Fitting an antibody Fv to a bacterial nucleotidyl transferase domain protein

This site posed a problem of mixed chemistry: leucines and isoleucines lay among acidic and basic side chains, on helices and the loops beside them. A binder had to cover the nonpolar surface without burying nearby charges unpaired. The target was a bacterial polymerase nucleotidyl transferase domain-containing protein, and the binder was an antibody Fv.

Target sequence: MAKARQEIKRIIKRYAIELEKLGIITKKIMIYGSYAKGHPREGSDIDLLVISEDFKGRNLRERLEILGLAAGRVFEPIEARGYTEEEIIDKERGSFLDEIVTNGIAVSL

Starting design: VH: QVQLVQSGAEVKKPGASVKVSCKAFGYDITDSSIHWVRQAPGQGLEWVGWIFHGPGETRYAQKFQGRVTMTRDTSISTAYMELSRLRSDDTAVYYCARMVIRGGPRFDSWGQGTMVTVSS VL: DIQMTQSPSSVSASVGDRVTIACQASQYIIFYVNWYQQRPGKAPQLLIYAASNLHSGVPSRFSGSGSGTDFTLTINSLQPEDFATYYCQQNVSLPYTFGGGTKLEIK

Here is the predicted structure of the unmutated complex.
């Protein structure tokens, strides 16, 4: 069975805590992918967009390493990408980010 | 201006307990974790444990588990470390330190240290 | 636990010299290393965090570098106030651990 919405929210709260321990205070987390579209299957990744000022000055590799370390600590199939709010607002935003911003689900933390 | 002010030096006998205080000034103690680090005479630094901000969760280094308790009183902005069943090798300076996390976790403020001497 | 191996354990140098202190982690720690300075009888003070970020108020003659497992602290043009003991520290995994220290002495 795919995870229920309440369980996903609990997992994301735990993830935010692990990110905080690594120096990333999350401003906003959005769900995208199958859980946001309503078609999750057992084993589906939890696709997250993490927005934090603390990614400023971190290159893509560093961001993915931090996000992955936190995901491992939660022990859930989290696939996360990290951006600053400035990067989300910037007009260089591609179709991938436009899709998440338009169709993703914000999580209250 | 952030400042951590610790209680004064203590001389204890083996088997006793000590409680060191760490009063915080210039910030809300619930916004940052307080860590405790000790330094035996002529030795390096050793992490003892922490009290996490917000809910007050604690974690201790394994060698202190069962002998150390870390608490705080947010109404007077004070953290405490209590170490029981003292031994002579607990003789050290005990520091409290604030951990800030934004931009990378780090001990940006330290107390002046509290010398605890355990002698028979 | 993550061990932090610091070298050298001591170094003698003159004012104006360039000194490099090394720190090696027993596991991959990305960039989660801090450097602290401790003068005799004083609490440690933060110099560098996240491997290379200079803490506010620290002179620019201090710099940090490295990633993964190998990290360095460099002091360019030593000043009299720099004669102290230096510690690296990992803060990726509990328990947080420190290097053994490097005592920097005046020649």
């Amino acid at each position: 069975m795919a995870k229920a919405r309440q369980e996903i929210k609990r997992i994301i709260k735990r993830y935010a805590i692990e990110l905080e321990k690594l120096g990333i205070i999350t401003k906003k987390i959005m769900i995208y992918g199958s859980y946001a579209k309503g078609h999750p299957r057992e084993g589906s990744d939890i696709d997250l967009l993490v927005i934090s000022e603390d990614f400023k000055g971190r290159n893509l590799r560093e961001r993915l390493e931090i996000l992955g370390l936190a995901a491992g600590r939660v022990f859930e199939p989290i696939e996360a990408r990290g951006y600053t709010e400035e990067e989300i607002i910037d007009k260089e935003r591609g179709s991938f980010l436009d899709e998440i911003v338009t169709n993703g689900i914000a999580v209250s933390l | 201006q952030v400042q951590l002010v610790q209680s004064g030096a203590e001389v204890k006998k083996p088997g006793a307990s000590v409680k060191v205080s760490c009063k915080a000034f210039g910030y809300d103690i619930t916004d940052s974790s307080i860590h405790w680090v000790r330094q035996a005479p002529g030795q390096g630094l050793e992490w003892v444990g922490w009290i996490f901000h917000g809910p007050g969760e604690t974690r201790y280094a394994q060698k202190f588990q069962g002998r150390v308790t870390m608490t705080r009183d947010t109404s007077i902005s004070t953290a405490y470390m209590e170490l029981s069943r003292l031994r002579s090798d607990d003789t050290a300076v005990y520091y409290c330190a604030r951990m800030v996390i934004r931009g990378g976790p780090r001990f940006d403020s330290w107390g002046q240290g509290t010398m605890v001497t355990v002698s028979s | 636990d993550i061990q932090m191996t610091q070298s050298p354990s001591s170094v003698s140098a003159s004012v104006g010299d360039r000194v490099t202190i090394a720190c090696q982690a027993s596991q991959y720690i990305i960039f989660y290393v801090n450097w602290y300075q401790q003068r005799p009888g004083k609490a440690p003070q933060l110099l560098i965090y996240a491997a290379s970020n200079l803490h506010s108020g620290v002179p620019s003659r201090f710099s940090g570098s490295g990633s993964g497992t190998d990290f360095t602290l460099t002091i360019n043009s030593l000043q009299p106030e720099d004669f102290a003991t230096y510690y690296c520290q990992q803060n990726v995994s509990l328990p947080y651990t420190f290097g053994g220290g490097t005592k920097l002495e005046i020649k």

Binder residues carry H: for the heavy chain or L: for the light chain, and unprefixed residues belong to the target. Numbering runs sequentially along each chain, with no antibody scheme. All structures and changes in binding here were computed, and none was measured.

At the start, CDR-H3 lay against the stretch from E20 to I25 and reached E53, D54 and R58, while H:H53 hydrogen-bonded to E20. CDR-L1 covered L22, R58, E62, E65 and I66, and CDR-L3 met R73. Each variant was built on the running best and compared with it.

The swap L:I30→H, in CDR-L1, was predicted to diminish binding sharply. Isoleucine had rested against E65, whereas the histidine variant could not be placed reliably on the target. A flat, polar ring may have been a poor substitute for a branched hydrocarbon, but there were no trustworthy new contacts to confirm that.

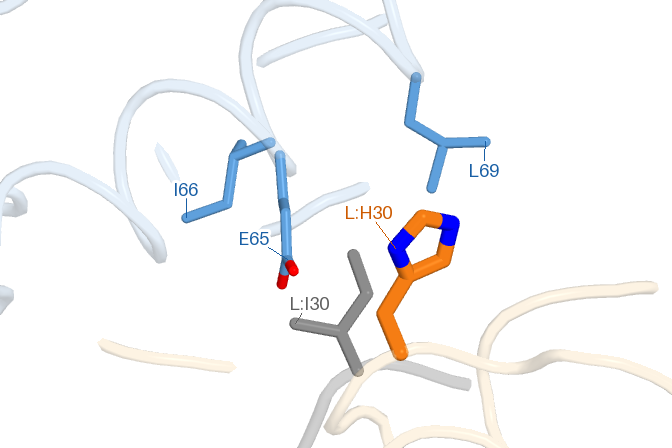
L:I30→H beside E65, I66 and L69, with the old side chain gray, the new one orange and target residues blue. Only one of the repeated predictions is pictured each time, with dashes for its possible hydrogen bonds; the description keeps to bonds found in a majority of the models.

H:R102→N, in CDR-H3, gave a large predicted loss. Arginine had lain against I25 and D54 and formed salt bridges with E53 and D54. Asparagine is both shorter and uncharged, and with no dependable pose for the variant, the contacts could not say which difference mattered.

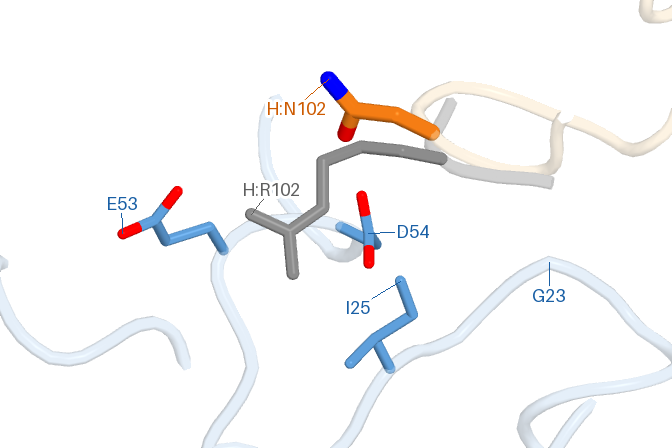
H:R102→N laid onto the earlier design's pose, near G23, I25, E53 and D54.

With L:S93→T in CDR-L3, the modelled interaction was essentially unchanged. Serine had only grazed R73, and threonine did the same, so its extra methyl apparently found little to do. Elsewhere H:P105 lost contact with G23. The swap was not kept.

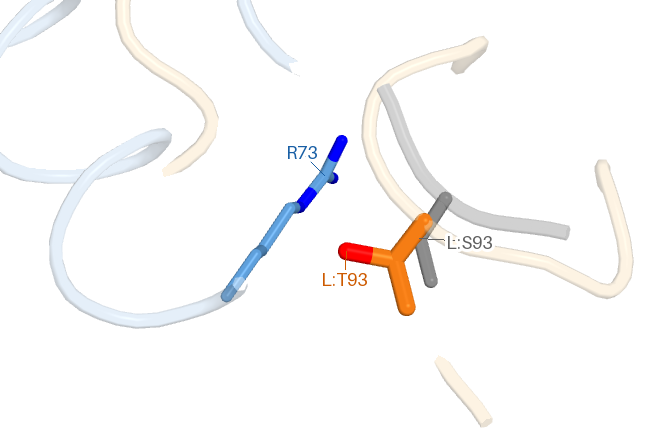
L:S93→T next to target R73.

The H:P105→Y variant was predicted to bind more weakly. This CDR-H3 proline had sat against L22 and G23, and the tyrosine version had no reliable placement. Proline is compact and restricts the backbone, so either added bulk or a changed loop shape could have been responsible.

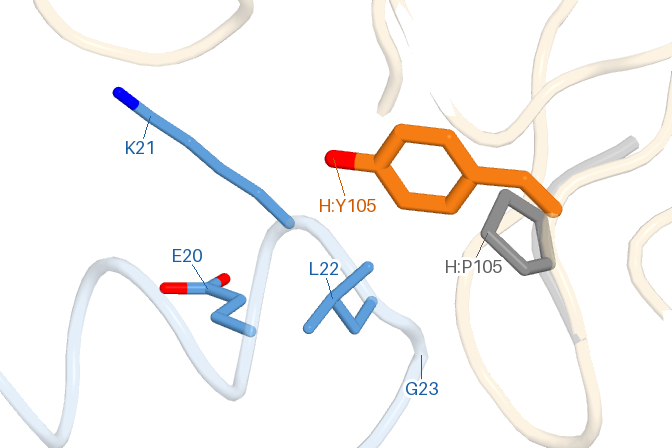
H:P105→Y with target E20, K21, L22 and G23.

H:I101→L, also in CDR-H3, was predicted to boost binding and became the running best. Isoleucine had touched E20 and I25, while leucine kept E20 and exchanged I25 for K21. H:F52 also settled against K21, and H:G103 gained a backbone-to-backbone hydrogen bond with G23, although H:P105 left L22 and G23. Moving the side-chain branch one carbon outward may have let the loop seat better along the hydrocarbon stems of E20 and K21.

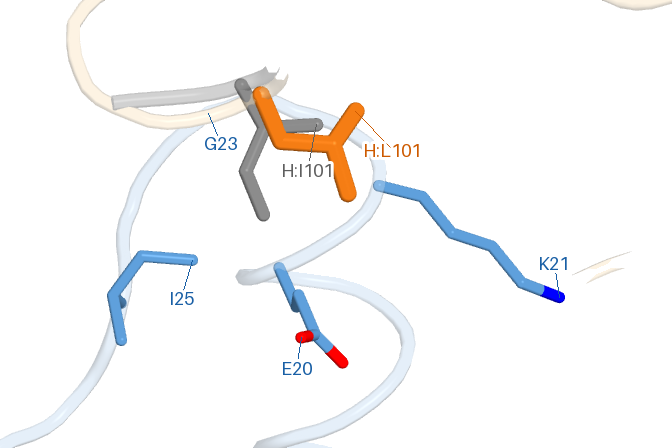
H:I101→L among target E20, K21, G23 and I25.

L:F31→Y left predicted binding about where it was. Both rings lay against R58, E62 and I66 from CDR-L1, and tyrosine added a hydrogen bond to R58. Such a bond replaces bonds to water, which may be why it brought no clear benefit. Phenylalanine stayed.

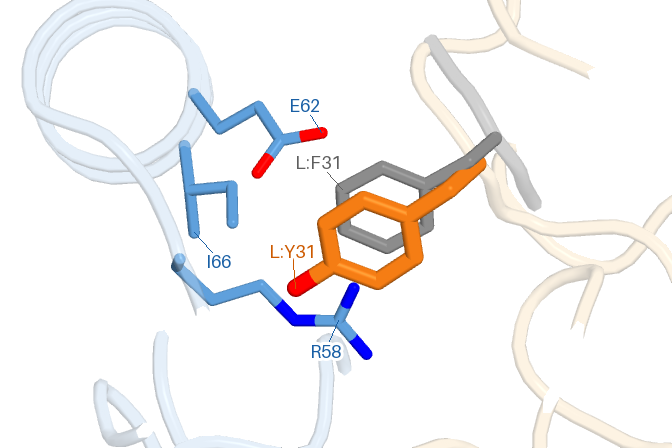
L:F31→Y beside target R58, E62 and I66.

L:S93→Y produced neither a clear predicted gain nor a loss. Where serine had brushed R73, tyrosine reached L69. The position seemed to have room for a ring but little to gain from one, and serine was retained.

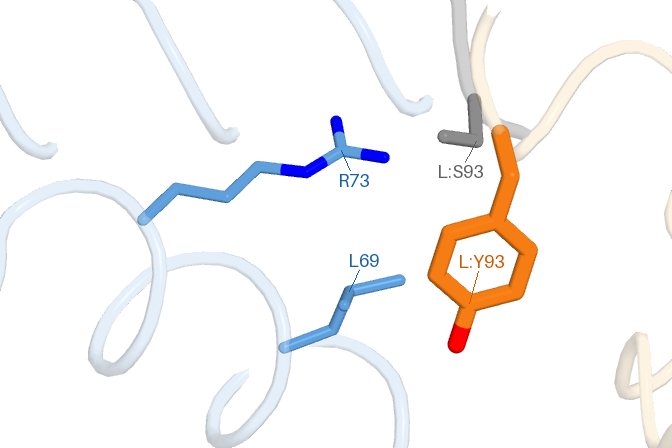
L:S93→Y with target L69 and R73.

The CDR-L1 swap L:Y32→V was predicted to destabilize the complex severely. Tyrosine had pressed against L22 and hydrogen-bonded to its backbone, while valine merely skimmed I66. Across the interface, H:F52 and H:L101 lost K21, and H:H53 lost its hydrogen bond to E20. New contacts from H:P105 to L22 and from L:I30 to L69 evidently did not compensate.

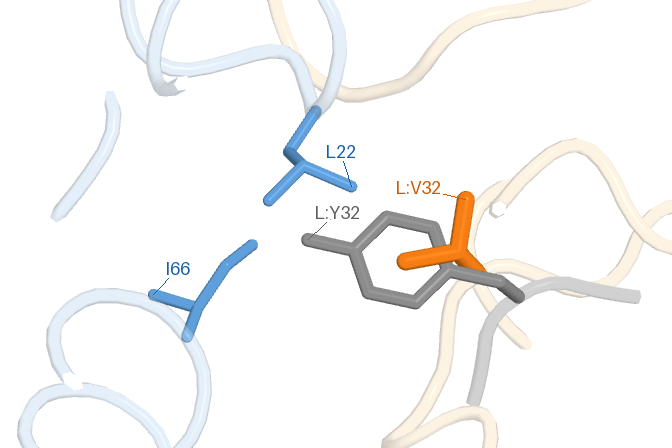
L:Y32→V near target L22 and I66.

With L:Y32→A, the modelled interaction got much weaker. Alanine made no lasting contact with the target, and H:F52 again lost K21, even as H:P105 returned to L22 and G23. Taken with valine, this suggested that the position needed tyrosine's reach to L22, though neither swap separated the ring's role from the hydroxyl's.

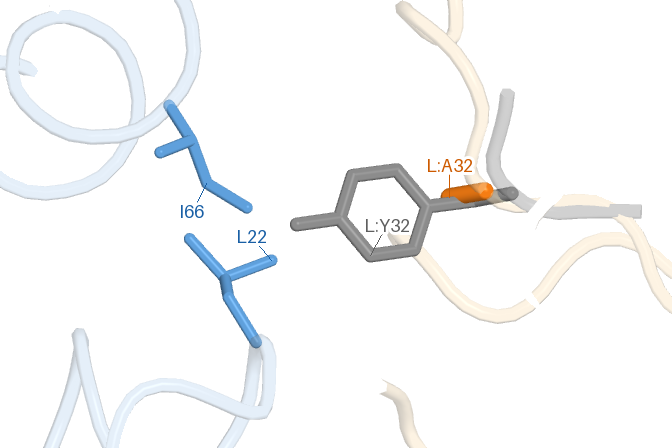
L:Y32→A near target L22 and I66.

A variant combining H:E57→D, H:R102→L and L:Y32→W was predicted to bind far more weakly. Beforehand, H:E57 in CDR-H2 had glanced off K21, H:R102 had touched I25 and paired with D54, and L:Y32 had held L22. No reliable pose emerged afterward. Tryptophan is bulkier than tyrosine and lacks its hydroxyl, but the loss could not be assigned to any one swap.

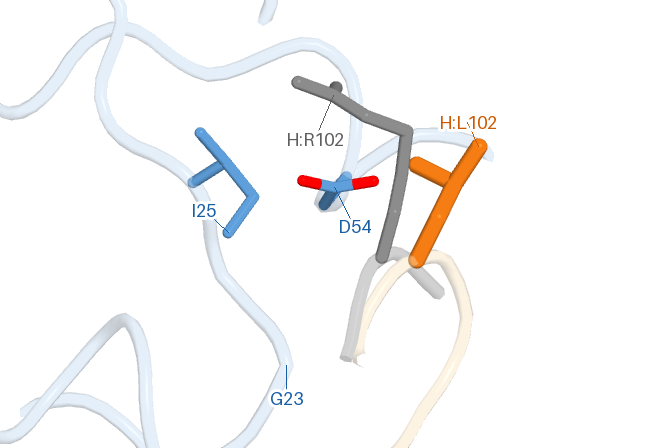
H:R102→L laid onto the earlier design's pose, near G23, I25 and D54.

H:T58→I, in CDR-H2, was predicted to stabilize the complex and was carried forward with H:L101. Neither threonine nor isoleucine made steady contact with the target, but nearby H:F52 and H:P55 both gained contact with I17. The effect was presumably indirect, perhaps a shift in how the loop faced that hydrophobic side chain.

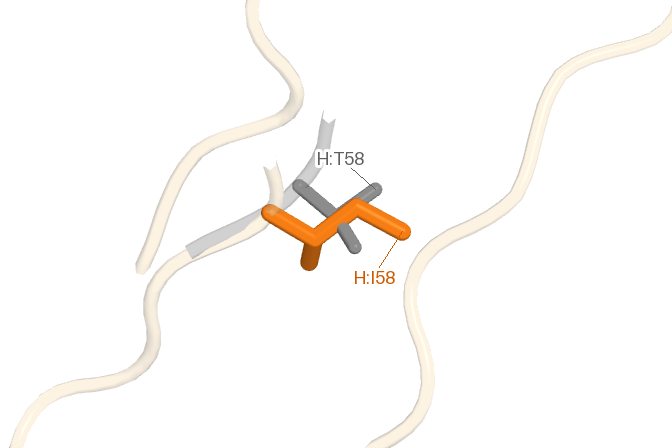
H:T58→I, with no target residue close enough to be drawn.

L:V92→I brought a predicted gain and joined the running best. The backbone of this CDR-L3 residue kept its hydrogen bond to R73, and the longer side chain now reached L69. One extra carbon on a neighboring leucine plausibly buried more nonpolar surface, though elsewhere H:P55 lost its contact with I17.

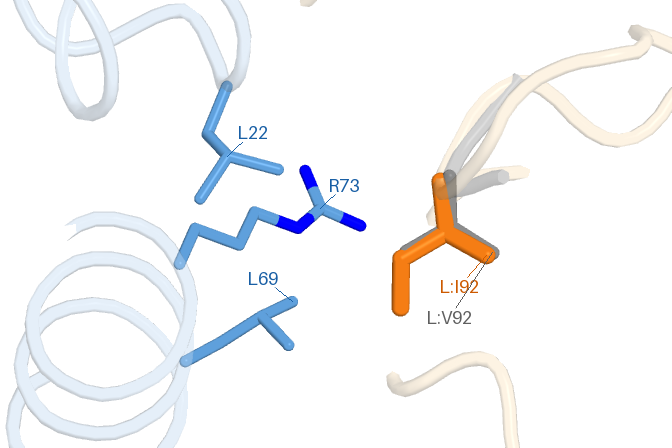
L:V92→I among target L22, L69 and R73.

H:E57→Y was predicted to diminish binding greatly. In the running best, the glutamate had by now formed a salt bridge with K21, and tyrosine found no stable partner in its place. H:F52 also lost I17 and K21, and H:H53 lost its bond to E20, while H:R102 gained packing against D54. Removing the charge pair may have loosened much of CDR-H2.

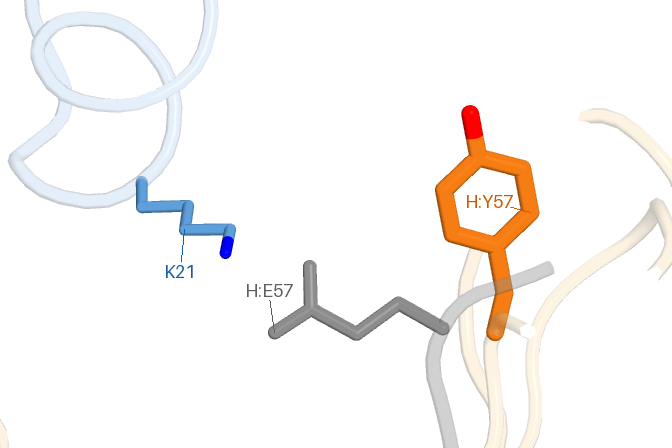
H:E57→Y next to target K21.

After H:R102→Y, the modelled interaction got weaker. Arginine had been resting on I25 in this background, and tyrosine lay against D54 instead. H:G103 lost its backbone bond with G23 and H:F52 left I17, while H:P55 gained I17 and H:P105 gained L22. The ring may have pulled CDR-H3 out of register with the target loop.

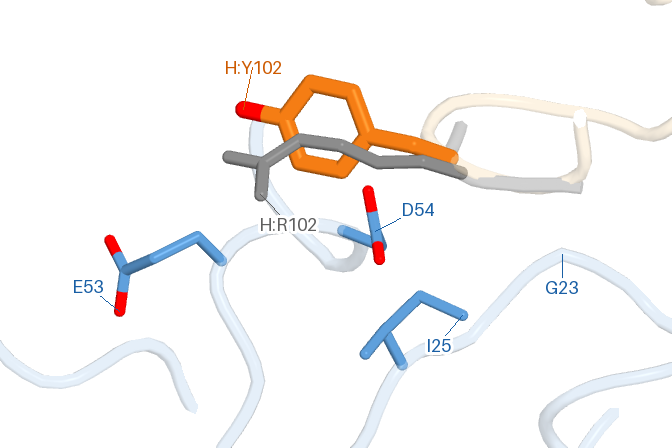
H:R102→Y with target G23, I25, E53 and D54.

A variant carrying H:S33→P, H:G54→K and H:P55→I was predicted to bind more tightly, and all three swaps were kept. None of the old residues had been in steady contact with the target. In CDR-H2, the new lysine formed a salt bridge with E20 and the isoleucine covered I17, while the CDR-H1 proline made no lasting contact. H:F52 gave up I17 and K21, and H:H53 gave up E20. A charge pair beside an aliphatic contact looked well suited to this helix, but no variant isolated any swap's share.

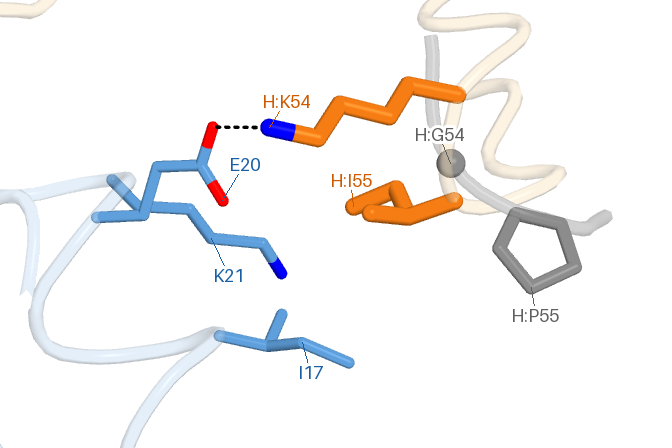
H:P55→I and H:G54→K beside target I17, E20 and K21.

H:G103→R made little difference to predicted binding and was not adopted. Glycine had used its backbone to hydrogen-bond with G23 and D54. Arginine kept the G23 bond, bonded to the backbone of E53, and both touched and salt-bridged D54. H:R102 also gained packing against D54, as did H:P105 against L22. The cost of ordering and desolvating a long side chain may have cancelled these additions.

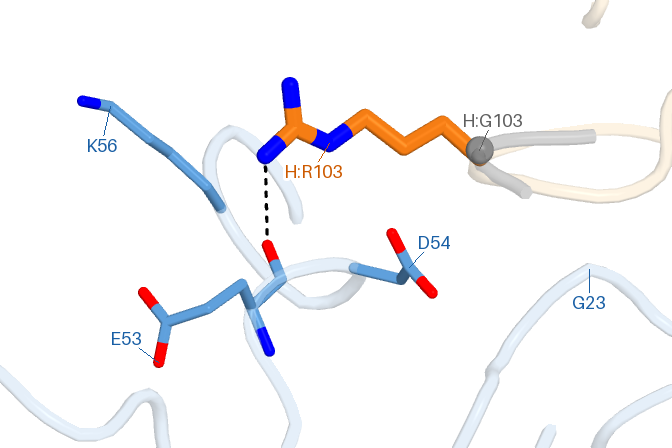
H:G103→R with target G23, E53, D54 and K56.

With L:Y28→H in CDR-L1, the modelled interaction held about level, so tyrosine remained. Histidine preserved the hydrogen bond to E65 but not tyrosine's packing against it, suggesting that this packing contributed little.

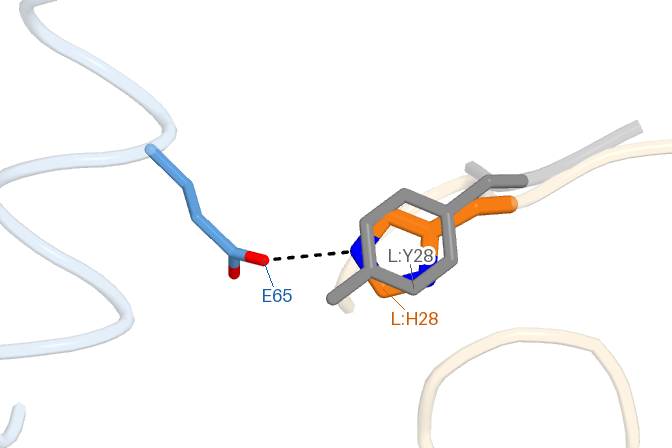
L:Y28→H next to target E65.

The charge reversal H:R102→E was predicted to leave binding about the same, and arginine stayed. Glutamate still lay against I25, but the salt bridge with D54 gave way to two negative charges close together. That argued against lost charge as the whole explanation for the earlier results here. A flexible chain able to reach I25 may have mattered more, although the backgrounds differed.

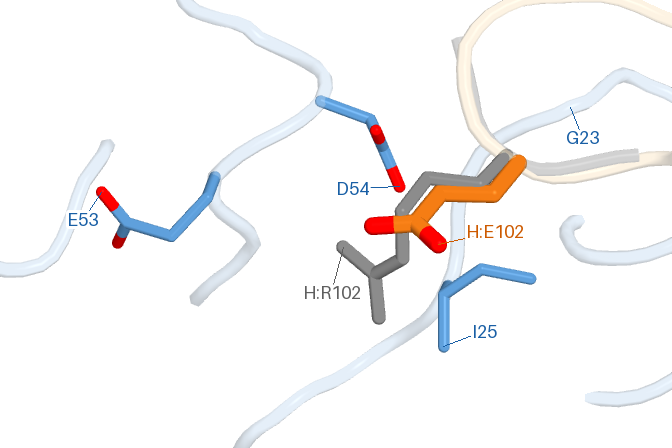
H:R102→E with target G23, I25, E53 and D54.

The overall best design carried H:S33→P, H:G54→K, H:P55→I, H:T58→I, H:I101→L and L:V92→I. It was predicted to bind far more tightly than the start, and its interface was modelled with confidence.

Final design: VH: QVQLVQSGAEVKKPGASVKVSCKAFGYDITDSPIHWVRQAPGQGLEWVGWIFHKIGEIRYAQKFQGRVTMTRDTSISTAYMELSRLRSDDTAVYYCARMVLRGGPRFDSWGQGTMVTVSS VL: DIQMTQSPSSVSASVGDRVTIACQASQYIIFYVNWYQQRPGKAPQLLIYAASNLHSGVPSRFSGSGSGTDFTLTINSLQPEDFATYYCQQNISLPYTFGGGTKLEIK

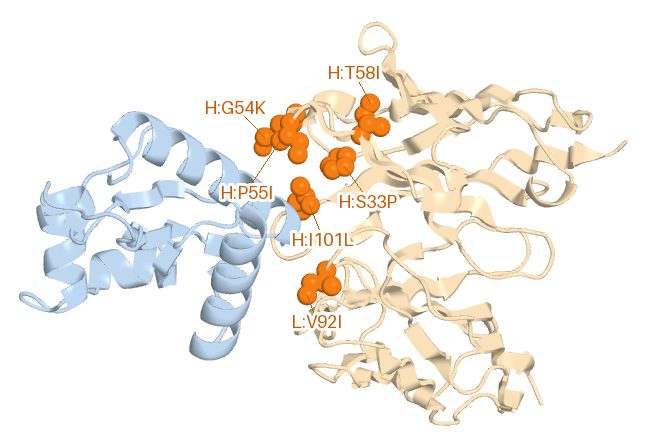
The whole final complex, with the target pale blue, the binder pale orange and side chains that differ from the start as orange spheres.

What the predictions favored was close nonpolar packing bordered by matched charges. On the light chain, that meant tyrosine at L:32 to cover L22 and bond to its backbone, isoleucine at L:30 against E65, and isoleucine at L:92 to reach L69. Either phenylalanine or tyrosine served at L:31, and either tyrosine or histidine at L:28. On the heavy chain, they favored leucine at H:101 along E20 and K21, glutamate at H:57 opposite K21, and isoleucine at H:58 just outside the interface. Lysine at H:54 facing E20 and isoleucine at H:55 on I17 were favored as a set with proline at H:33. At H:102, arginine and glutamate both reached I25 and fared similarly.

The predictions argued against shrinking L:Y32, putting histidine at L:30 or asparagine at H:102, and placing tyrosine at H:57, H:102 or H:105. Extra contacts from L:31, L:93 and H:103 brought no clear predicted gain, whereas small aliphatic adjustments at H:101 and L:92, which already met the target, did.